Mutating a Nanobody Against a HicB Family Antitoxin

The surface covered by this nanobody is a stretch of β-sheet, with neighbouring loops and helices, on a HicB family antitoxin from Chloroflexota. Hydrophobic side chains and exposed backbone lie in the middle, with acidic residues around the edge.

Target sequence, possibly one domain of the protein: MADVAINAPLVEEGPPVPPEIAAQVEAYLRKPYHKVISGDADEGFLVQVVELPGCMTAAETEAEAIAQLPEAMTLWLEVMLLDGNPIPEADRDPAYSGRLHVRMPKSLHERLVKQADREGTSLNQWVVSLLSLGAGGAD

Starting nanobody: QVQLQESGGGLVQAGGSLRLSCAASGSLSDFILLGWYRQAPGKQRELVAVIFKGEINYADSVKGRFTISRDNAKNTVYLQMDSLRPEDTAVYYCNAVLKRGPGSNYWGQGTQVTVSS

Residues are numbered sequentially along each chain, not by an antibody scheme. Every structure and outcome here comes from computation, with no experiment behind it.

At the start, the binder's Ile32 and Leu33 in CDR1, Phe52 in CDR2 and Val97 in CDR3 rest on the sheet around the target's Leu46 and Met56. Each variant is compared with the working design, the best found so far. Mutations are always in the binder.

1. Leu98Tyr and Ser104Ala, both in CDR3, are predicted to weaken binding. Leu98 only grazes the target's Ala58, whereas Ser104 hydrogen bonds to Thr57 and the backbone of Ala58. Alanine has no hydroxyl for such bonding, and tyrosine adds bulk, so either could be responsible. The variant has no reliable modelled pose, and the starting design stays.

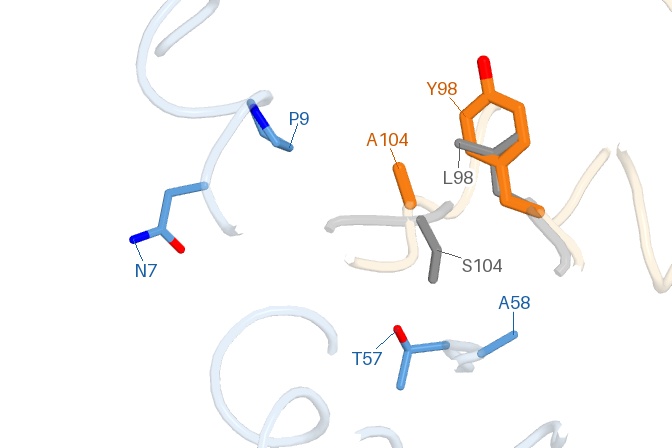
Leu98Tyr and Ser104Ala near target Thr57 and Ala58, with old side chains gray, new ones orange and target residues blue. Throughout, dashed lines are the polar contacts of just the one model drawn; the discussion ignores those that don't recur across predictions.

2. With Pro102Arg and Gly103Phe in CDR3, the modelled interface improves. The original pair hardly reaches the target, brushing Gln68 and, for the proline, Ala8 and Pro9. In a shifted pose, Arg102 forms a salt bridge with the helical Glu71, while Phe103 lies against target Glu12, Glu13 and Glu71. The binder's Asn105 also gains packing on Met56. Longer side chains appear to recruit an underused acidic surface, and this becomes the working design.

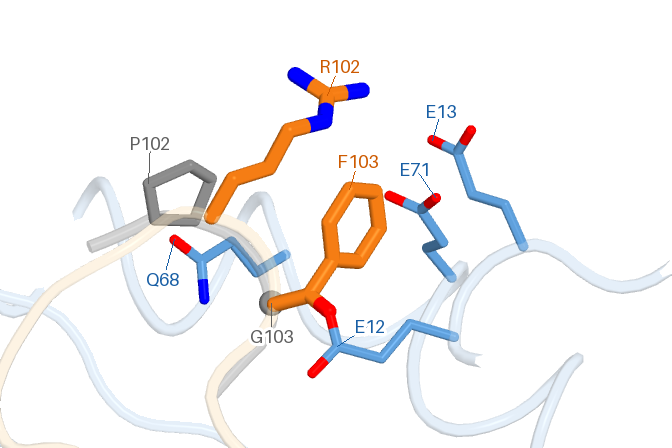
Pro102Arg and Gly103Phe among target Glu12, Glu13, Gln68 and Glu71, with the old binder laid onto the new pose.

3. Val97Thr with Arg100Tyr is predicted to bind far worse. In the working design's CDR3, Val97 sits on the target's Leu46 and Met56, and Arg100 forms a salt bridge with Glu60. Threonine brings a hydroxyl to a hydrophobic spot, and tyrosine removes the positive charge. No dependable pose emerges to show which matters more, and both are discarded.

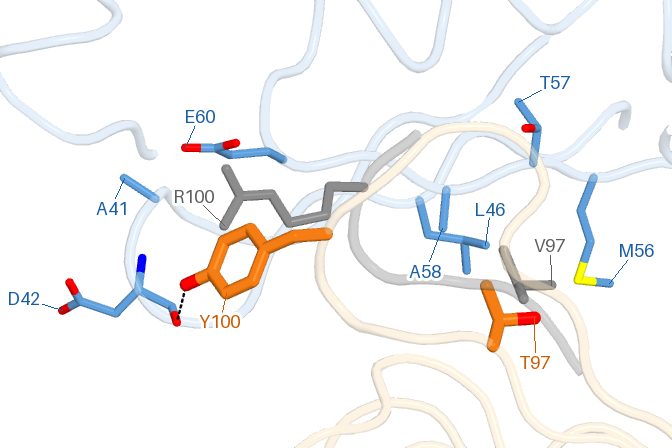
Val97Thr and Arg100Tyr with target Leu46, Met56 and Glu60.

4. Lys99Arg and Ser104Asn in CDR3 make predicted binding much stronger. Lys99 merely skims the target, but Arg99 hydrogen bonds to the backbone of Glu43 and makes a backbone-to-backbone bond with Ala59. Asn104 keeps the serine's bonds to target Thr57 and Ala58. The binder's Val97 gains contact with Thr57, while Asn105 loses its packing on Met56. The new bonds suggest a better anchored loop, although the arginine is not tested alone. Both mutations enter the working design.

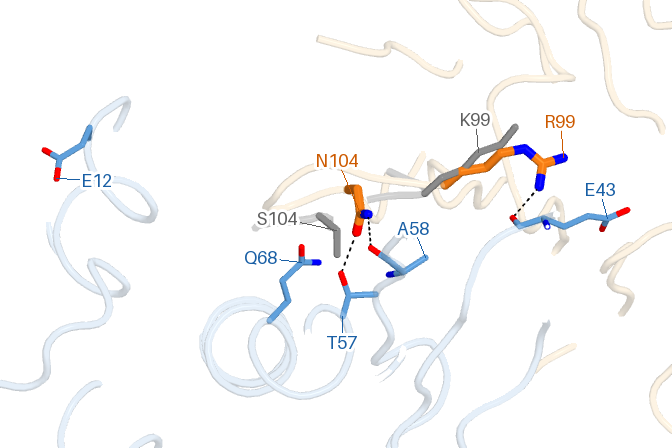
Lys99Arg and Ser104Asn beside target Glu43, Thr57 and Ala58.

5. Under Lys53Arg and Asn104Ala, the modelled interface deteriorates sharply. In CDR2, Arg53 keeps the lysine's salt bridge with target Asp40 and adds one with Glu43. Ala104, however, only rests against Ala58, giving up the asparagine's hydrogen bonds. The pose shifts, and binder Arg99 loses its bond to Ala59 and Val97 its contact with Thr57. An extra salt bridge apparently cannot offset a loosened CDR3, and neither mutation is kept.

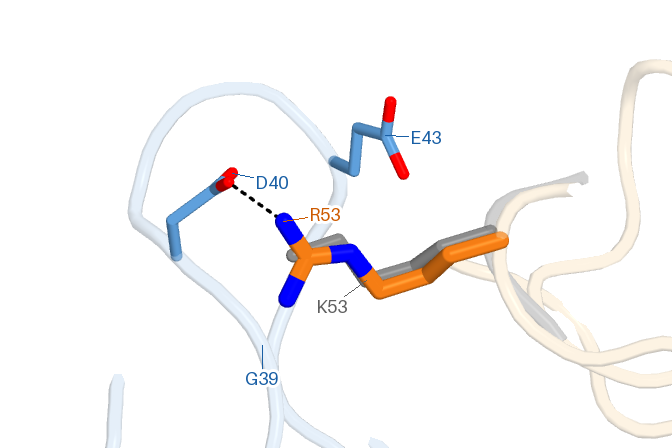
Lys53Arg next to target Gly39, Asp40 and Glu43.

6. Arg99Ile and Arg100Asn are expected to hurt badly. They remove the side chains that reach the target's Glu43 backbone and Glu60. Isoleucine cannot donate a side-chain hydrogen bond, and asparagine is short and neutral, which probably suits this acidic edge poorly. The variant cannot be placed with confidence and is dropped.

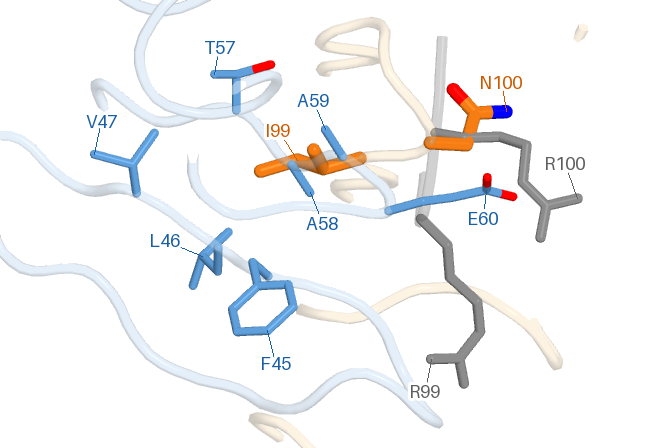
Arg99Ile and Arg100Asn near target Ala58, Ala59 and Glu60, with the variant laid onto the earlier pose.

7. Predicted binding is much weaker with Asn95Met and Phe103Ser. At the base of CDR3, Met95 packs on the target's Met56, which the asparagine scarcely meets. Ser103 trades the ring's packing on Glu71 for a hydrogen bond. Both contacts look reasonable, but the pose moves, separating binder Ile32 from Phe45 and binder Tyr37 from Met56. Either the missing ring or crowding by methionine might explain this. The working design is unchanged.

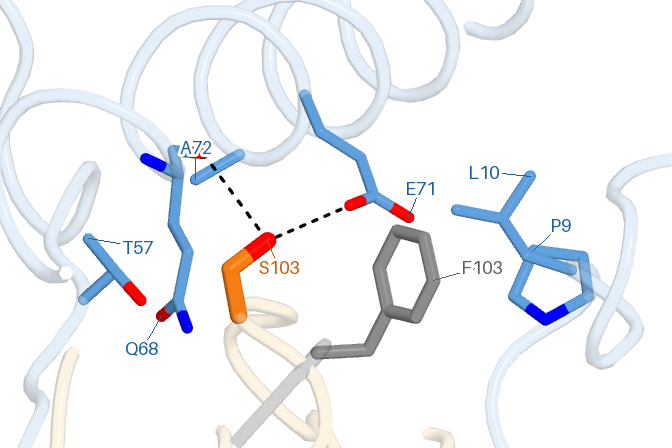
Phe103Ser near target Gln68 and Glu71.

8. Phe52Leu with Asn104Ser is predicted to bind much worse. Phe52 covers the target's Ser38 and Leu46, where leucine would offer a smaller, nonplanar surface. Serine makes the same hydrogen bonds as Asn104 in earlier designs, which casts some suspicion on the lost ring, though asparagine may have its own advantage. The pose is uncertain, and both mutations are rejected.

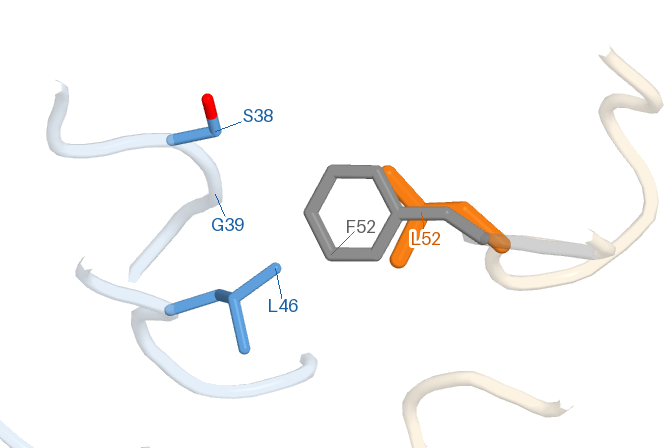
Phe52Leu by target Ser38, Gly39 and Leu46, with the variant laid onto the earlier pose.

9. Arg99Tyr and Arg102Trp cause the modelled interface to deteriorate greatly. Rigid, neutral rings replace the arginines that engage the target's Glu43 backbone and Glu71. Size alone seems a poor substitute for charge and flexible reach. No convincing pose results, and the arginines stay.

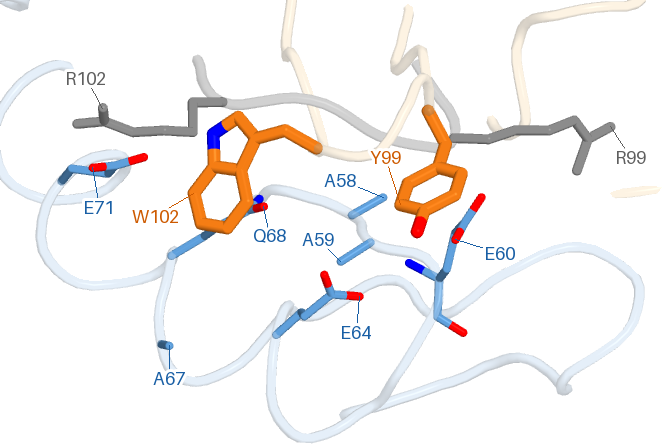
Arg99Tyr and Arg102Trp near target Ala59, Glu60 and Glu71, with the variant laid onto the earlier pose.

10. Ile32Ser and Val97Gly are expected to hurt severely. Ile32 lies on the target's Gly44, Phe45 and Leu46, and Val97 on Leu46, Met56 and Thr57. Shrinking both probably strips much of the hydrophobic cover from the sheet. This variant finds no trustworthy pose and is set aside.

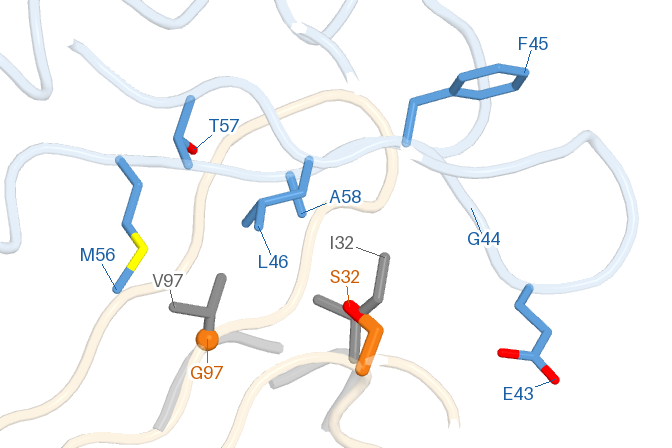
Ile32Ser and Val97Gly over target Phe45, Leu46 and Met56, with the variant laid onto the earlier pose.

11. With Arg102Pro and Asn105Ala, predicted binding is far weaker. Restoring proline removes the salt bridge to target Glu71, while alanine lacks the amide with which Asn105 bonds to the backbone of Gly54 and Met56. Losing polar anchors at two points along CDR3 may explain why the binder cannot be positioned reliably. Neither mutation carries forward.

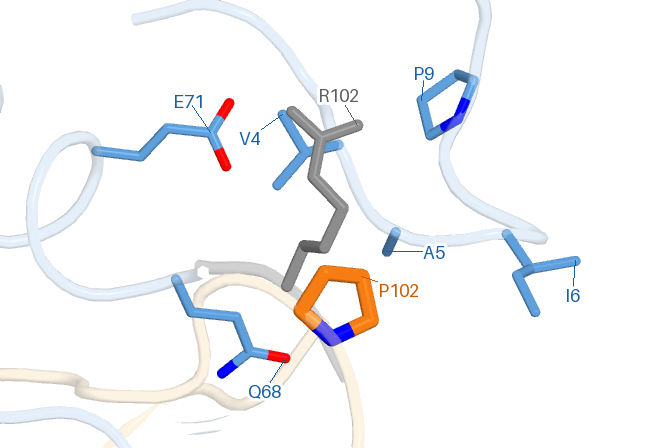
Arg102Pro near target Pro9, Gln68 and Glu71.

12. The variant carrying Leu33Ile and Phe52Tyr is predicted to bind better. Ile33 keeps the leucine's contact with target Met56 and also reaches Leu46. Tyr52 preserves the ring's packing on Ser38 and Leu46 and adds a hydrogen bond to Ser38. Elsewhere, binder Ile32 exchanges Phe45 for Ala58, and framework Gln39 and Gln44 gain packing on Asn85 and Pro86. Binder Tyr37 loses contact with Met56, and Lys53 its salt bridge with Asp40. A closer fit to the sheet plausibly outweighs these losses, and the pair joins the working design.

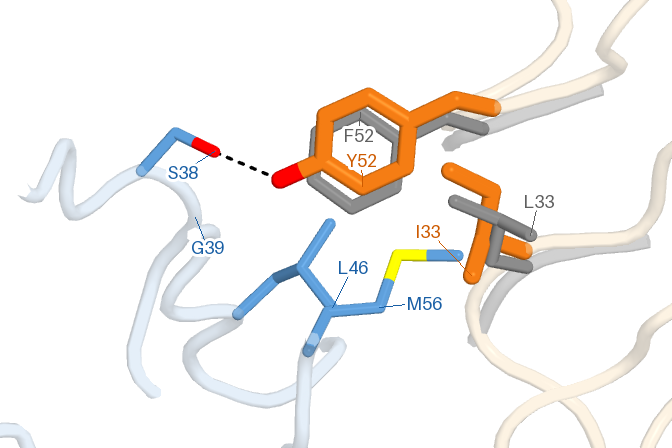
Leu33Ile and Phe52Tyr against target Ser38, Leu46 and Met56.

13. Phe103Gly together with Asn104Ala is predicted to bind far worse. Phe103 now rests on the target's Glu13, Glu71 and Leu75, and Asn104 bonds to Thr57 and Ala58. Trimming both probably weakens the loop's hold on helix and strand at once. The model offers no credible pose, and the working design stands.

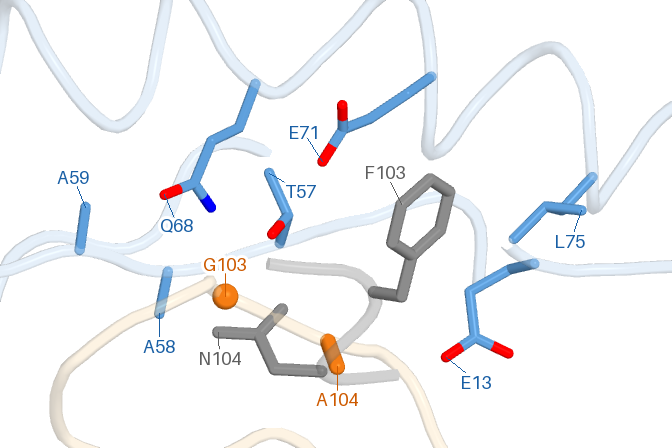
Phe103Gly and Asn104Ala near target Thr57, Ala58, Glu71 and Leu75, with the variant laid onto the earlier pose.

14. The modelled interface deteriorates markedly with Arg102Pro and Phe103Gly. This reverses variant 2, removing the salt bridge and aromatic packing at the target's Glu71, and leaves the pose in doubt. The later gains apparently do not make this pair dispensable, so arginine and phenylalanine remain.

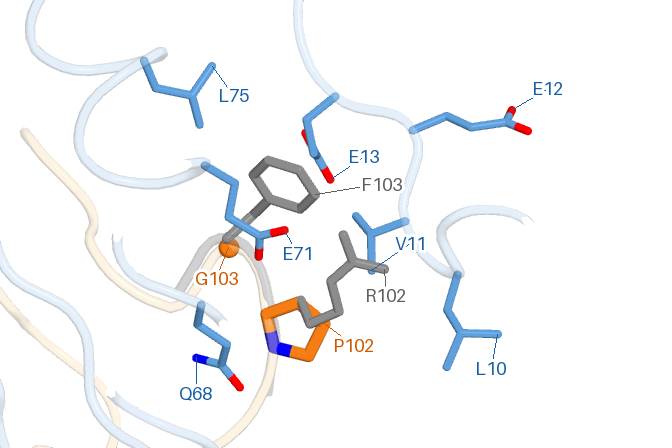
Arg102Pro and Phe103Gly near target Glu13, Glu71 and Leu75, with the variant laid onto the earlier pose.

15. Arg99Thr and Arg100Tyr are expected to hurt considerably. Both new side chains can hydrogen bond, but threonine is probably too short to reach the target's Glu43 backbone, and tyrosine cannot form a salt bridge with Glu60. As in variant 6, losing both arginines leaves no reliable pose, and the variant is discarded.

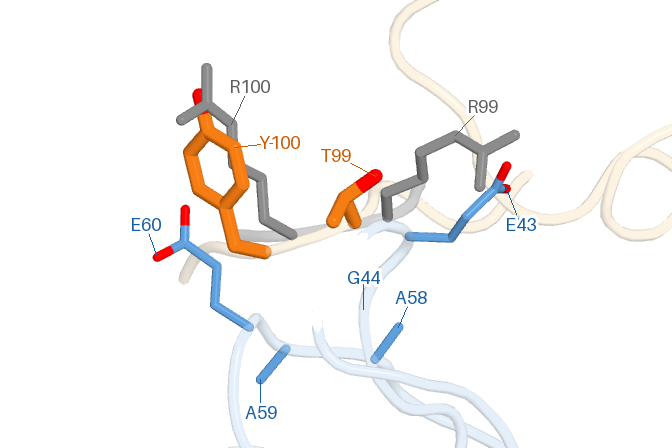
Arg99Thr and Arg100Tyr beside target Glu43, Ala59 and Glu60.

The best design overall is variant 12, which carries Leu33Ile, Phe52Tyr, Lys99Arg, Pro102Arg, Gly103Phe and Ser104Asn. Its interface is modelled with confidence, and it is predicted to bind far better than the start.

Final nanobody: QVQLQESGGGLVQAGGSLRLSCAASGSLSDFIILGWYRQAPGKQRELVAVIYKGEINYADSVKGRFTISRDNAKNTVYLQMDSLRPEDTAVYYCNAVLRRGRFNNYWGQGTQVTVSS

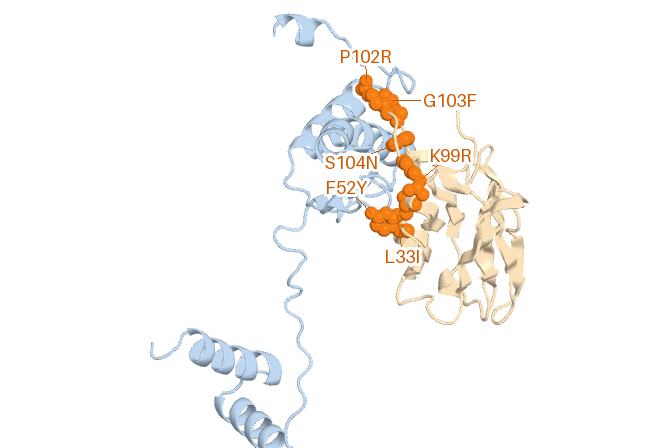
The whole final complex, with the target pale blue, the binder pale orange and side chains that differ from the start as orange spheres.

Because the mutations come in pairs, preferences at single positions remain inferences. Over the target's Leu46 and Met56, the predictions favor branched hydrophobic side chains at binder positions 32, 33 and 97, and an aromatic ring at 52, where tyrosine also bonds to Ser38. Along the acidic edge they favor arginine at 99, 100 and 102, engaging the target's Glu43 backbone, Glu60 and Glu71, with phenylalanine at 103 reaching Leu75. Asparagines at binder positions 104 and 105 supply hydrogen bonds to the target between Gly54 and Ala58.

The predictions argue against small or polar residues over the hydrophobic centre, neutral replacements for those arginines, loss of the ring at 103, and alanine at 104 or 105. They also disfavor gaining a single contact at the cost of the surrounding packing and hydrogen bonds.